Mutating a nanobody against the copper chaperone CopZ

Our target was the copper chaperone CopZ from Actinomycetes: MQKAGADAVAHPPPDHRPSTRGVEMATATYTVTGMTCEHCVASVKEEVGEIPGVTGVDVDLASGRLDVTSEGDVDRSAVESAVTEAGYQLS

The starting nanobody, numbered sequentially along its chain, was: QLQLVESGGGLVQPGGSLRLSCEASGFDVIFRSMGWYRQAPGKQRELVAFIRISGRTEYADSVKGRFTISRDNAKNTVYLQMNSLRPEDTAIYYCATRDVDYYRAGGEFDYWGKGTPVTVSS

The two are predicted to dock like this:
């Protein structure tokens, strides 16, 4: 990463941005059952993270809590499918 | 530091077989999606095969039934078994991976090996 000066950020973002940028960030909380290890957590993160619009996935192994951060709403059915593909169940 | 080292490429006749290996260091292969890409001269790099953290596999249509991706977790290695090779399979084959944290939009792989060349020719 080359540094050119103190404040060398290339330029501000364009003034005309796509309409969906960060304006509708949402977080939904779910419970996943069947996870017993960190590999389980990684599998759930991967599958849920591939859902269109998802920008963040946080999973707590001990409680089964799944937090999905996204641009706009993400259907529960999409989350359920992703968790099932990972090998677990959405409650 | 992450490292992916491909091996097993070479010259093979049409109809032949090769097995490519990708030995990973700096992470365990079971905690990341692992993939094989290839790039022929003058062409864009394309996904060939992909193994997810869960173990599920996906293949490009052009290689289904001929190529098999697998992993050996004890050796921290991913394989691409290539059977019934054709001249159009000639390319540099790259092992690649991606981090599951926060980088889901677009599905981009964020680390690549140096590649191993495969030539399928009479």
């Amino acid at each position: 990463m080359q540094k050119a000066g103190a404040d060398a950020v290339a330029h501000p973002p364009p003034d005309h941005r796509p309409s969906t940028r960060g304006v509708e960030m949402a977080t939904a909380t779910y419970t996943v059952t069947g996870m017993t290890c960190e590999h389980c957590v990684a599998s759930v993160k991967e599958e849920v993270g591939e859902i269109p619009g998802v920008t963040g996935v946080d999973v707590d192994l001990a409680s089964g809590r799944l937090d999905v951060t996204s641009e706009g709403d993400v259907d529960r059915s999409a989350v359920e499918s992703a968790v099932t593909e990972a090998g677990y169940q959405l409650s | 530091q992450l490292q992916l080292v491909e091996s097993g490429g070479g010259l093979v006749q049409p109809g032949g077989s090769l097995r490519l290996s990708c030995e990973a260091s700096g992470f365990d292969v079971i905690f990341r999606s692992m993939g094989w890409y290839r790039q022929a001269p003058g062409k864009q790099r394309e996904l060939v095969a992909f193994i997810r953290i869960s173990g599920r596999t996906e293949y490009a249509d052009s290689v289904k039934g001929r190529f098999t991706i697998s992993r050996d977790n004890a050796k921290n290695t991913v394989y691409l078994q290539m059977n019934s090779l054709r001249p159009e399979d000639t390319a540099i084959y790259y092992c690649a991976t991606r981090d599951v944290d926060y980088y889901r939009a677009g599905g981009e792989f964020d680390y690549w090996g140096k590649g191993t060349p495969v030539t399928v020719s009479s």

All the structures and binding outcomes here were predicted by computer, not measured.

1. The first mutant changed the binder's arginine 56 to asparagine in CDR2 and valine 100 to tyrosine in CDR3. Arg56 had formed salt bridges with target Glu47 and Glu85, while Val100 had rested against target Glu46. The predicted interaction was essentially unaffected, so the starting design remained the running best. The binder shifted, with Asn56 hydrogen bonding to target Glu85 and Tyr100 leaning on target Lys45. These contacts may have offset those lost.

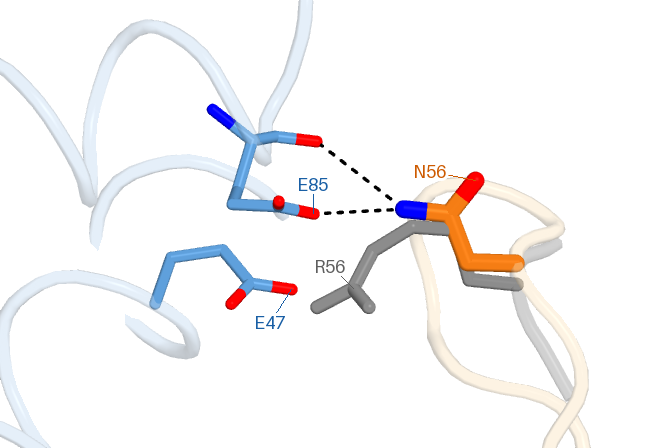
Arginine 56 to asparagine, with the old side chain in gray, the new one in orange, and target Glu47 and Glu85 in blue. These views use one predicted model apiece and draw its polar contacts as dashes; only those that persist from model to model count as bonds in the text.

2. Next came arginine 52 to asparagine in CDR2, with arginine 104 to histidine in CDR3. Arg52 had paired with target Glu47 and Glu50, whereas Arg104 had only grazed target Gly49, Glu50 and Val54. The bottom line was poorer predicted binding. The mutant could not be placed reliably. Removing positive charge near an acidic helix was a plausible cause, though neither mutation could be singled out.

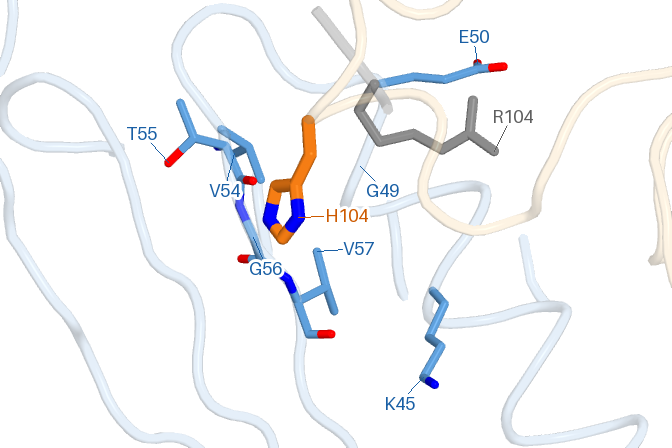
Arginine 104 to histidine, overlaid on the earlier pose, near target Gly49, Glu50 and Val54.

3. Here we examined phenylalanine 31 to asparagine in CDR1 and arginine 98 to aspartate in CDR3. Phe31 had lain against target Glu38 and His39, and Arg98 had made salt bridges to target Glu46 and Glu50. Predicted binding was greatly diminished, and no dependable arrangement emerged. An aspartate facing those glutamates would probably be repelled, and losing the aromatic ring may have added to the cost.

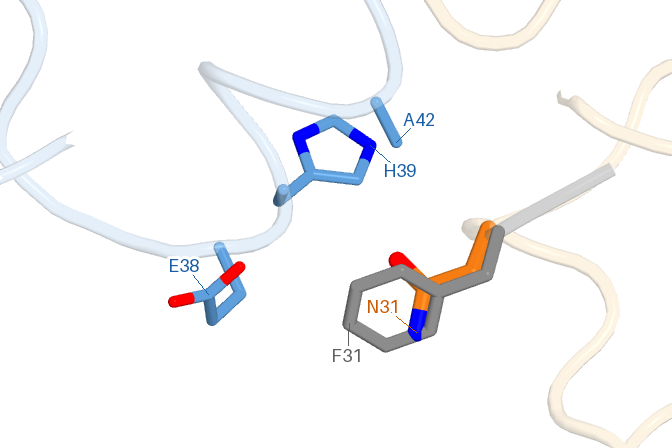
Phenylalanine 31 to asparagine, overlaid on the earlier pose, with target Glu38, His39 and Ala42.

4. This mutant changed only arginine 56 to histidine, replacing the partner of target Glu47 and Glu85. Once it was introduced, the modelled interaction persisted much as before, and the running best stood. His56 hydrogen bonded to the backbone of Glu85, while binder Phe31 gained contact with target Ala42, and binder Val100 with target Lys45. The salt bridges at this position therefore seemed replaceable.

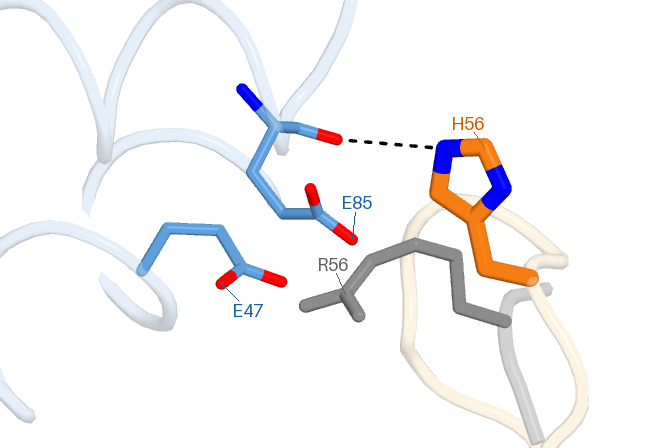
Arginine 56 to histidine, beside target Glu47 and Glu85.

5. Isoleucine 30 to valine in CDR1 came with arginine 56 to isoleucine. Ile30 had touched target His39 and made a backbone hydrogen bond with it, and Arg56 had bridged to target Glu47 and Glu85. The expected effect on affinity was detrimental. The mutant's placement was too uncertain to read contacts from. Unlike asparagine or histidine, isoleucine offered no polar side chain at position 56, but the shorter Val30 could also have been responsible.

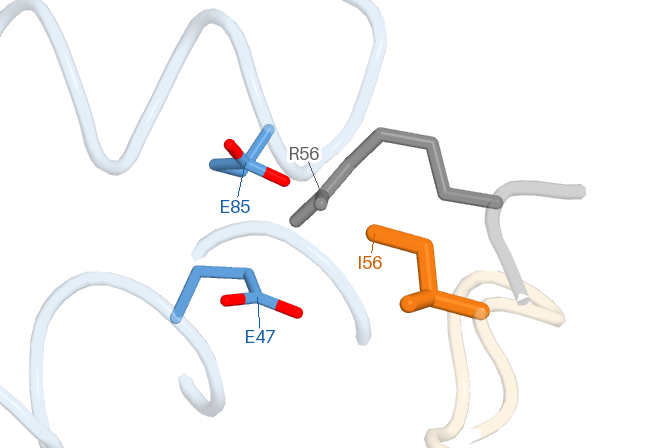
Arginine 56 to isoleucine, with target Glu47 and Glu85.

6. We then came to serine 33 to alanine in CDR1 and tyrosine 102 to phenylalanine in CDR3. Ser33 had hydrogen bonded to target Glu46, while Tyr102 had lacked a consistent partner. The predicted interaction benefited, and this mutant became the running best. Ala33 made a backbone hydrogen bond to Glu46, and Phe102 settled against target Glu46, Gly49 and Glu50, although binder Phe31 lost touch with target Glu38. Without its hydroxyl, the ring may have fitted more easily over the space that glycine leaves on a helix. This mutant alone could not divide the credit.

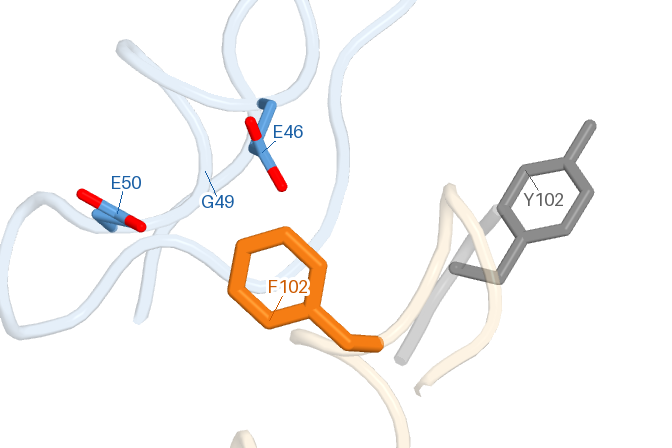
Tyrosine 102 to phenylalanine, with the old binder overlaid on the new pose, at target Glu46, Gly49 and Glu50.

7. On that new background, arginine 52 to asparagine appeared alone. Arg52 had rested on target Glu46 and formed salt bridges with Glu47 and Glu50. The upshot was poorer computed binding. Asn52 still touched Glu46 and hydrogen bonded to Glu47, and binder Arg56 picked up Glu50. Apparently this did not replace a long, positive side chain among the glutamates.

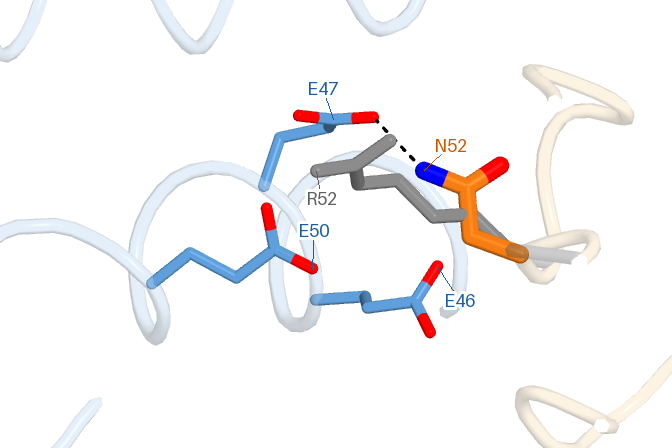
Arginine 52 to asparagine, facing target Glu46, Glu47 and Glu50.

8. Here we looked at arginine 56 to glutamate together with tyrosine 103 to arginine in CDR3. Arg56 had paired with target Glu47 and Glu85, and Tyr103 had covered target Gly49 and the strand residues Thr55, Gly56 and Val57. Modelled binding was sharply diminished. Glu56 sat near the like charge of Glu85, while Arg103 hydrogen bonded to the backbone of Gly49 and touched target Val54 and Thr55. Repulsion and reduced coverage of the strand may both have mattered.

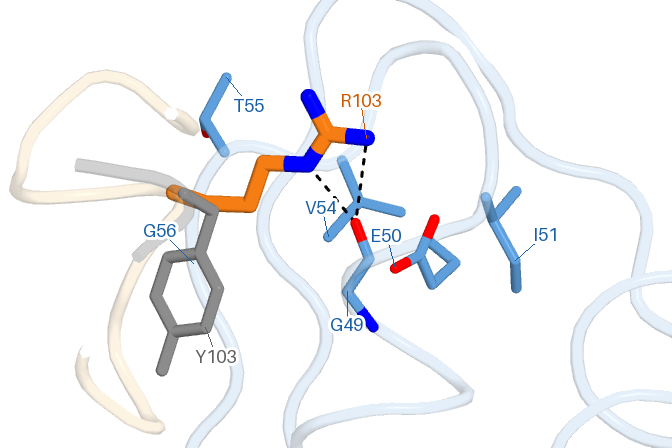
Tyrosine 103 to arginine, with the old binder overlaid on the new pose, near target Gly49, Val54, Thr55 and Gly56.

9. The next mutant returned alanine 33 to serine and changed phenylalanine 102 to glycine. Ala33 had made a backbone hydrogen bond to target Glu46, and Phe102 had lain over Glu46, Gly49 and Glu50. With these mutations in place, the predicted interaction weakened greatly. Ser33 hydrogen bonded to Glu46, but Gly102 made no lasting contact, and binder Arg56 no longer nestled against target Glu85. Losing the ring probably contributed, though its share was not isolated here.

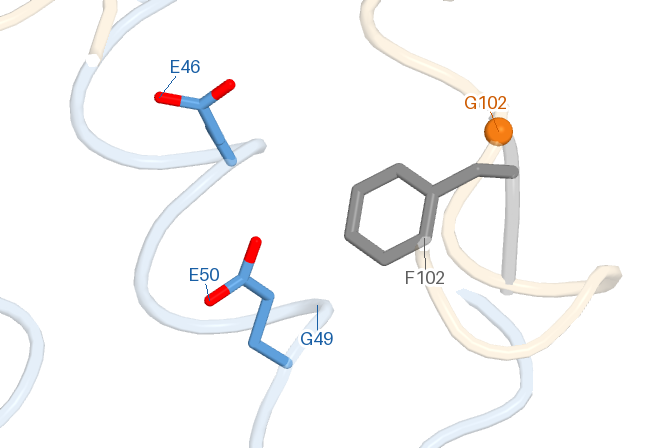
Phenylalanine 102 to glycine, with target Glu46, Gly49 and Glu50.

10. Isoleucine 53 to valine shortened a CDR2 residue that had sat among target His39, Ala42, Ser43 and Glu46, with backbone hydrogen bonds to His39 and Glu46. The effect on predicted affinity was unfavorable. Val53 kept all those partners, so its contacts did not explain the result, although binder Arg52 lost its packing against Glu46. Perhaps the smaller side chain filled the site less snugly.

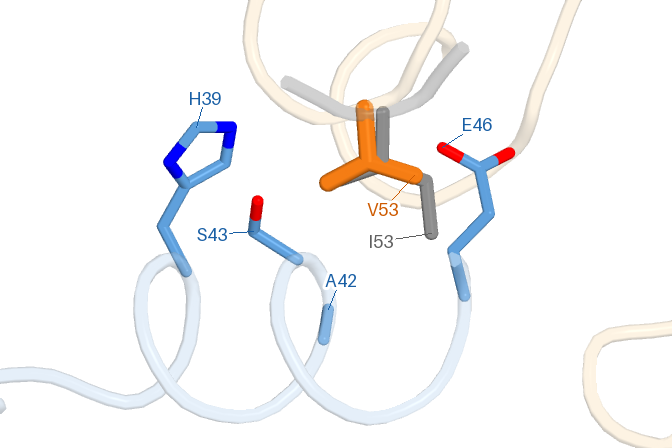
Isoleucine 53 to valine, among target His39, Ala42, Ser43 and Glu46.

11. Serine 54 to threonine in CDR2 was paired with phenylalanine 102 to tyrosine. Ser54 had just brushed target Ser43, Glu46 and Glu47, while Phe102 had covered target Glu46, Gly49 and Glu50. The computed interaction suffered. Thr54 reached target Ala86, but Tyr102 found no stable contact, and binder Arg52 slipped off Glu46. That fitted the idea of an unwelcome hydroxyl on the ring, without excluding a cost from the bulkier threonine.

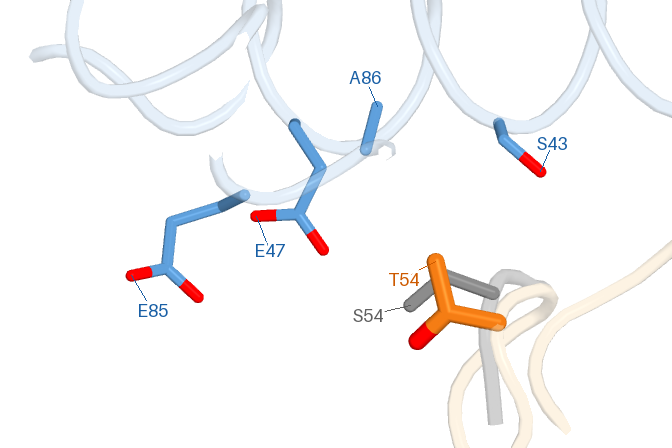
Serine 54 to threonine, near target Ser43, Glu47, Glu85 and Ala86.

12. Isoleucine 53 to glutamine put a polar side chain where the binder had met target His39, Ala42, Ser43 and Glu46. The bottom line was far poorer predicted binding. There was no trustworthy structure to inspect, but an amide is costly to bury without hydrogen bond partners, and it probably suited this patch of helix less than a compact hydrocarbon did.

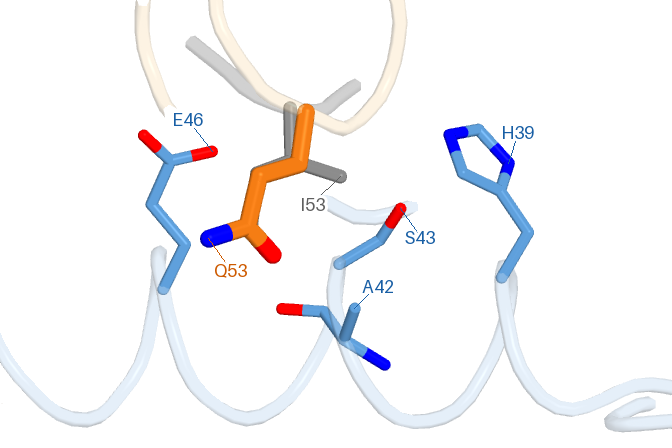
Isoleucine 53 to glutamine, with target His39, Ala42, Ser43 and Glu46.

13. Here we considered phenylalanine 102 to arginine, replacing the ring that had rested on target Glu46, Gly49 and Glu50. Expected binding was diminished. Arg102 held no persistent contact, and binder Val100 gained packing against Glu46 while binder Arg52 lost it. Despite the acidic surroundings, positive charge seemed a poor substitute for a flat, nonpolar ring.

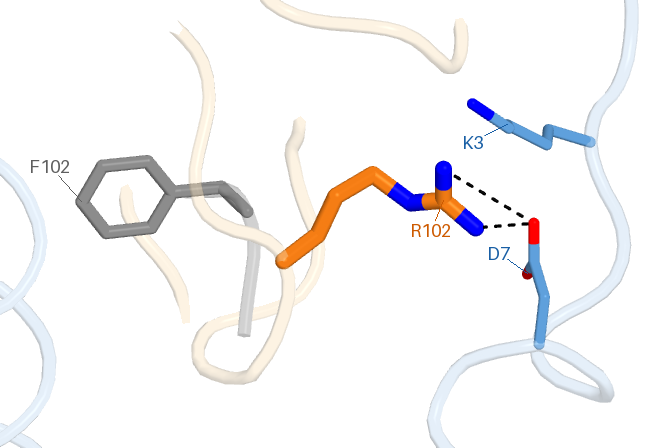
Phenylalanine 102 to arginine, with the old binder overlaid on the new pose, near target Lys3 and Asp7.

14. Phenylalanine 102 to glycine then came alone, removing the side chain that had covered target Glu46, Gly49 and Glu50. Once it was introduced, the modelled interaction weakened. Gly102 did not steadily engage the target, supporting a role for the ring's packing. The loss was milder than when Ser33 accompanied it, suggesting that Ala33 helped, at least in the ring's absence.

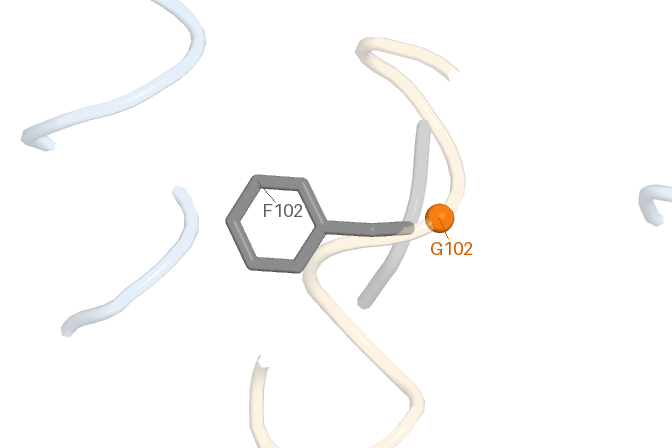
Phenylalanine 102 to glycine, with the old binder overlaid on the new pose and no target residue near enough to show.

15. This mutant combined phenylalanine 50 to tyrosine in CDR2 with aspartate 101 to tryptophan in CDR3. Binder Phe50 had only skimmed target Glu50, and Asp101 had formed a salt bridge with target Lys45. The expected effect on affinity was strongly detrimental. The binder moved, and neither new residue kept hold of the target. The lost charge pair or the added bulk at either position might have been responsible.

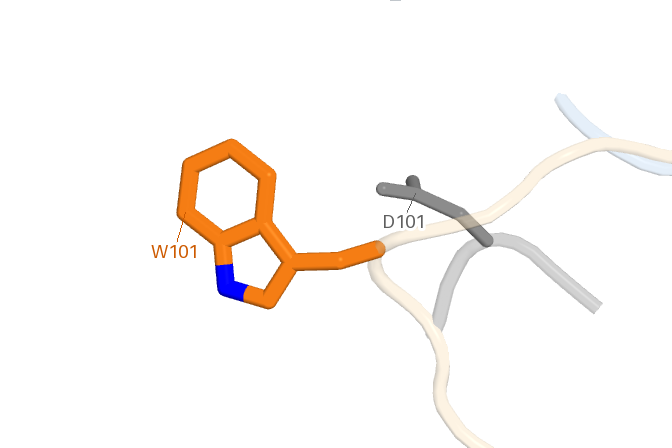
Aspartate 101 to tryptophan, with the old binder overlaid on the new pose and no target residue within drawing range.

16. Isoleucine 53 to leucine arrived with arginine 56 to asparagine. Ile53 had fitted against target His39, Ala42, Ser43 and Glu46, and Arg56 had paired with target Glu47 and Glu85. The predicted interaction suffered badly, and the binder's position was left uncertain. Because Asn56 had been tolerated earlier, albeit in another background, suspicion fell on leucine's different branching.

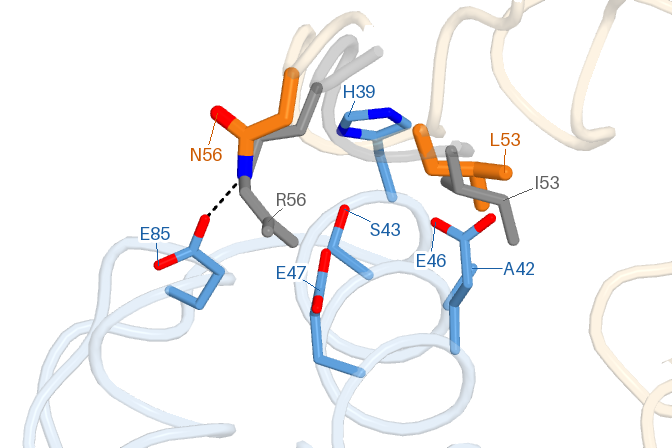
Isoleucine 53 to leucine and arginine 56 to asparagine, with target His39, Ala42, Ser43, Glu46, Glu47 and Glu85.

17. Arginine 32 to tyrosine altered a CDR1 residue that had made only glancing contact with target Glu46. The upshot was much poorer computed binding. The binder changed position, and Tyr32 lay against target Gly5, hydrogen bonding to its backbone. The old contact hardly explained so large a loss. Arg32 may have supported its loop or attracted the acidic surface from a distance.

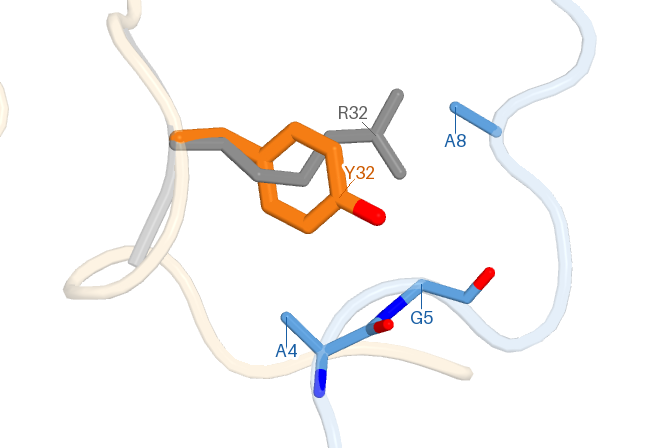
Arginine 32 to tyrosine, with the old binder overlaid on the new pose, near target Ala4, Gly5 and Ala8.

18. Here we examined tyrosine 103 to arginine by itself. Tyr103 had spanned target Gly49, Thr55, Gly56 and Val57. Predicted binding was reduced. Arg103 retained Gly49 and hydrogen bonded to the backbone of target Val54, but the strand contacts disappeared, as did the bridge from binder Asp101 to target Lys45. A broad ring probably suited that surface better. The steeper loss when Glu56 was also present implied that the glutamate had carried its own cost.

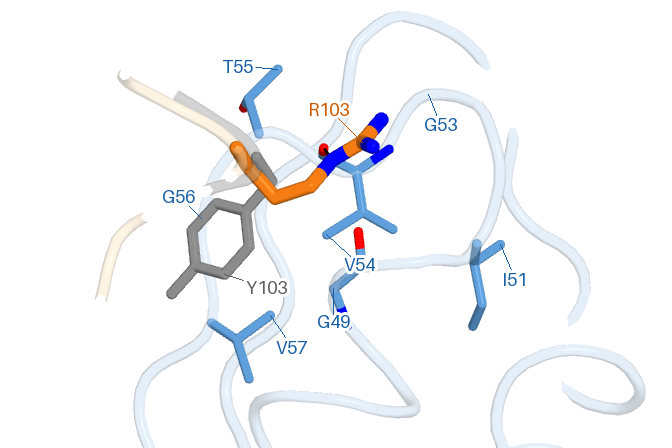
Tyrosine 103 to arginine, beside target Gly49, Val54, Thr55, Gly56 and Val57.

19. Serine 54 to glycine removed a CDR2 side chain from a position that had lightly touched target Ser43, Glu46 and Glu47. Once it was introduced, the predicted interaction strengthened, and this mutant became the running best. Gly54 merely grazed target His39, Ser43 and Glu46, and binder Asp101 lost its bridge to target Lys45, so the contacts did not explain the gain. Glycine may have let the loop around binder Ile53 sit more comfortably.

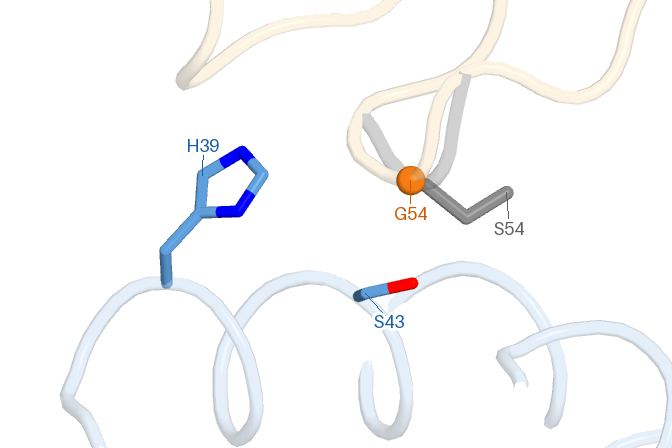
Serine 54 to glycine, with the old binder overlaid on the new pose, near target His39 and Ser43.

The best design overall carried serine 33 to alanine, serine 54 to glycine and tyrosine 102 to phenylalanine. Its predicted binding was far better than the starting design's, with moderate confidence in the modelled interface. Its sequence was: QLQLVESGGGLVQPGGSLRLSCEASGFDVIFRAMGWYRQAPGKQRELVAFIRIGGRTEYADSVKGRFTISRDNAKNTVYLQMNSLRPEDTAIYYCATRDVDFYRAGGEFDYWGKGTPVTVSS

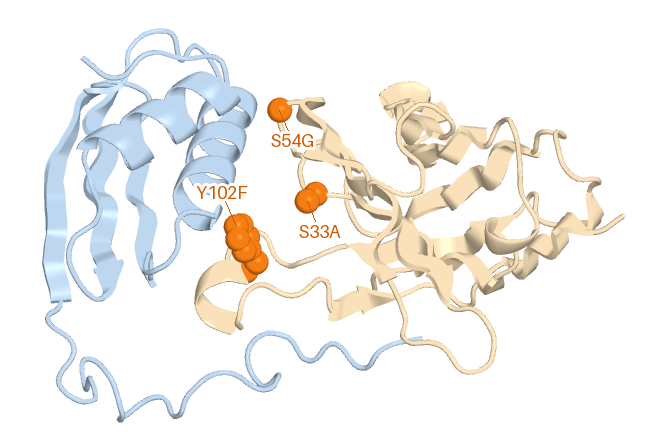
The whole final complex, with the target in pale blue, the binder in pale orange and the side chains that differ from the start as orange spheres.

So what did this target want? The predictions favored positive charge facing its helical glutamates, with binder Arg52 at target Glu47 and Glu50, and binder Arg98, never mutated alone, at Glu46 and Glu50. They also favored closely fitted packing: binder Ile53 against the helix from target His39 to Glu46, binder Phe102 over target Gly49, and binder Tyr103 along the neighboring strand. The binder's Ile30 and Phe31 covered target His39, though their separate worth was untested. Small residues were preferred at binder position 54 and probably 33, and arginine was preferred to tyrosine at 32. Position 56 accepted some neutral, polar replacements.

The predictions argued against placing acidic side chains opposite the glutamates, reshaping Ile53 even subtly, or trading the rings at binder positions 102 and 103 for arginine simply because the target surface was acidic.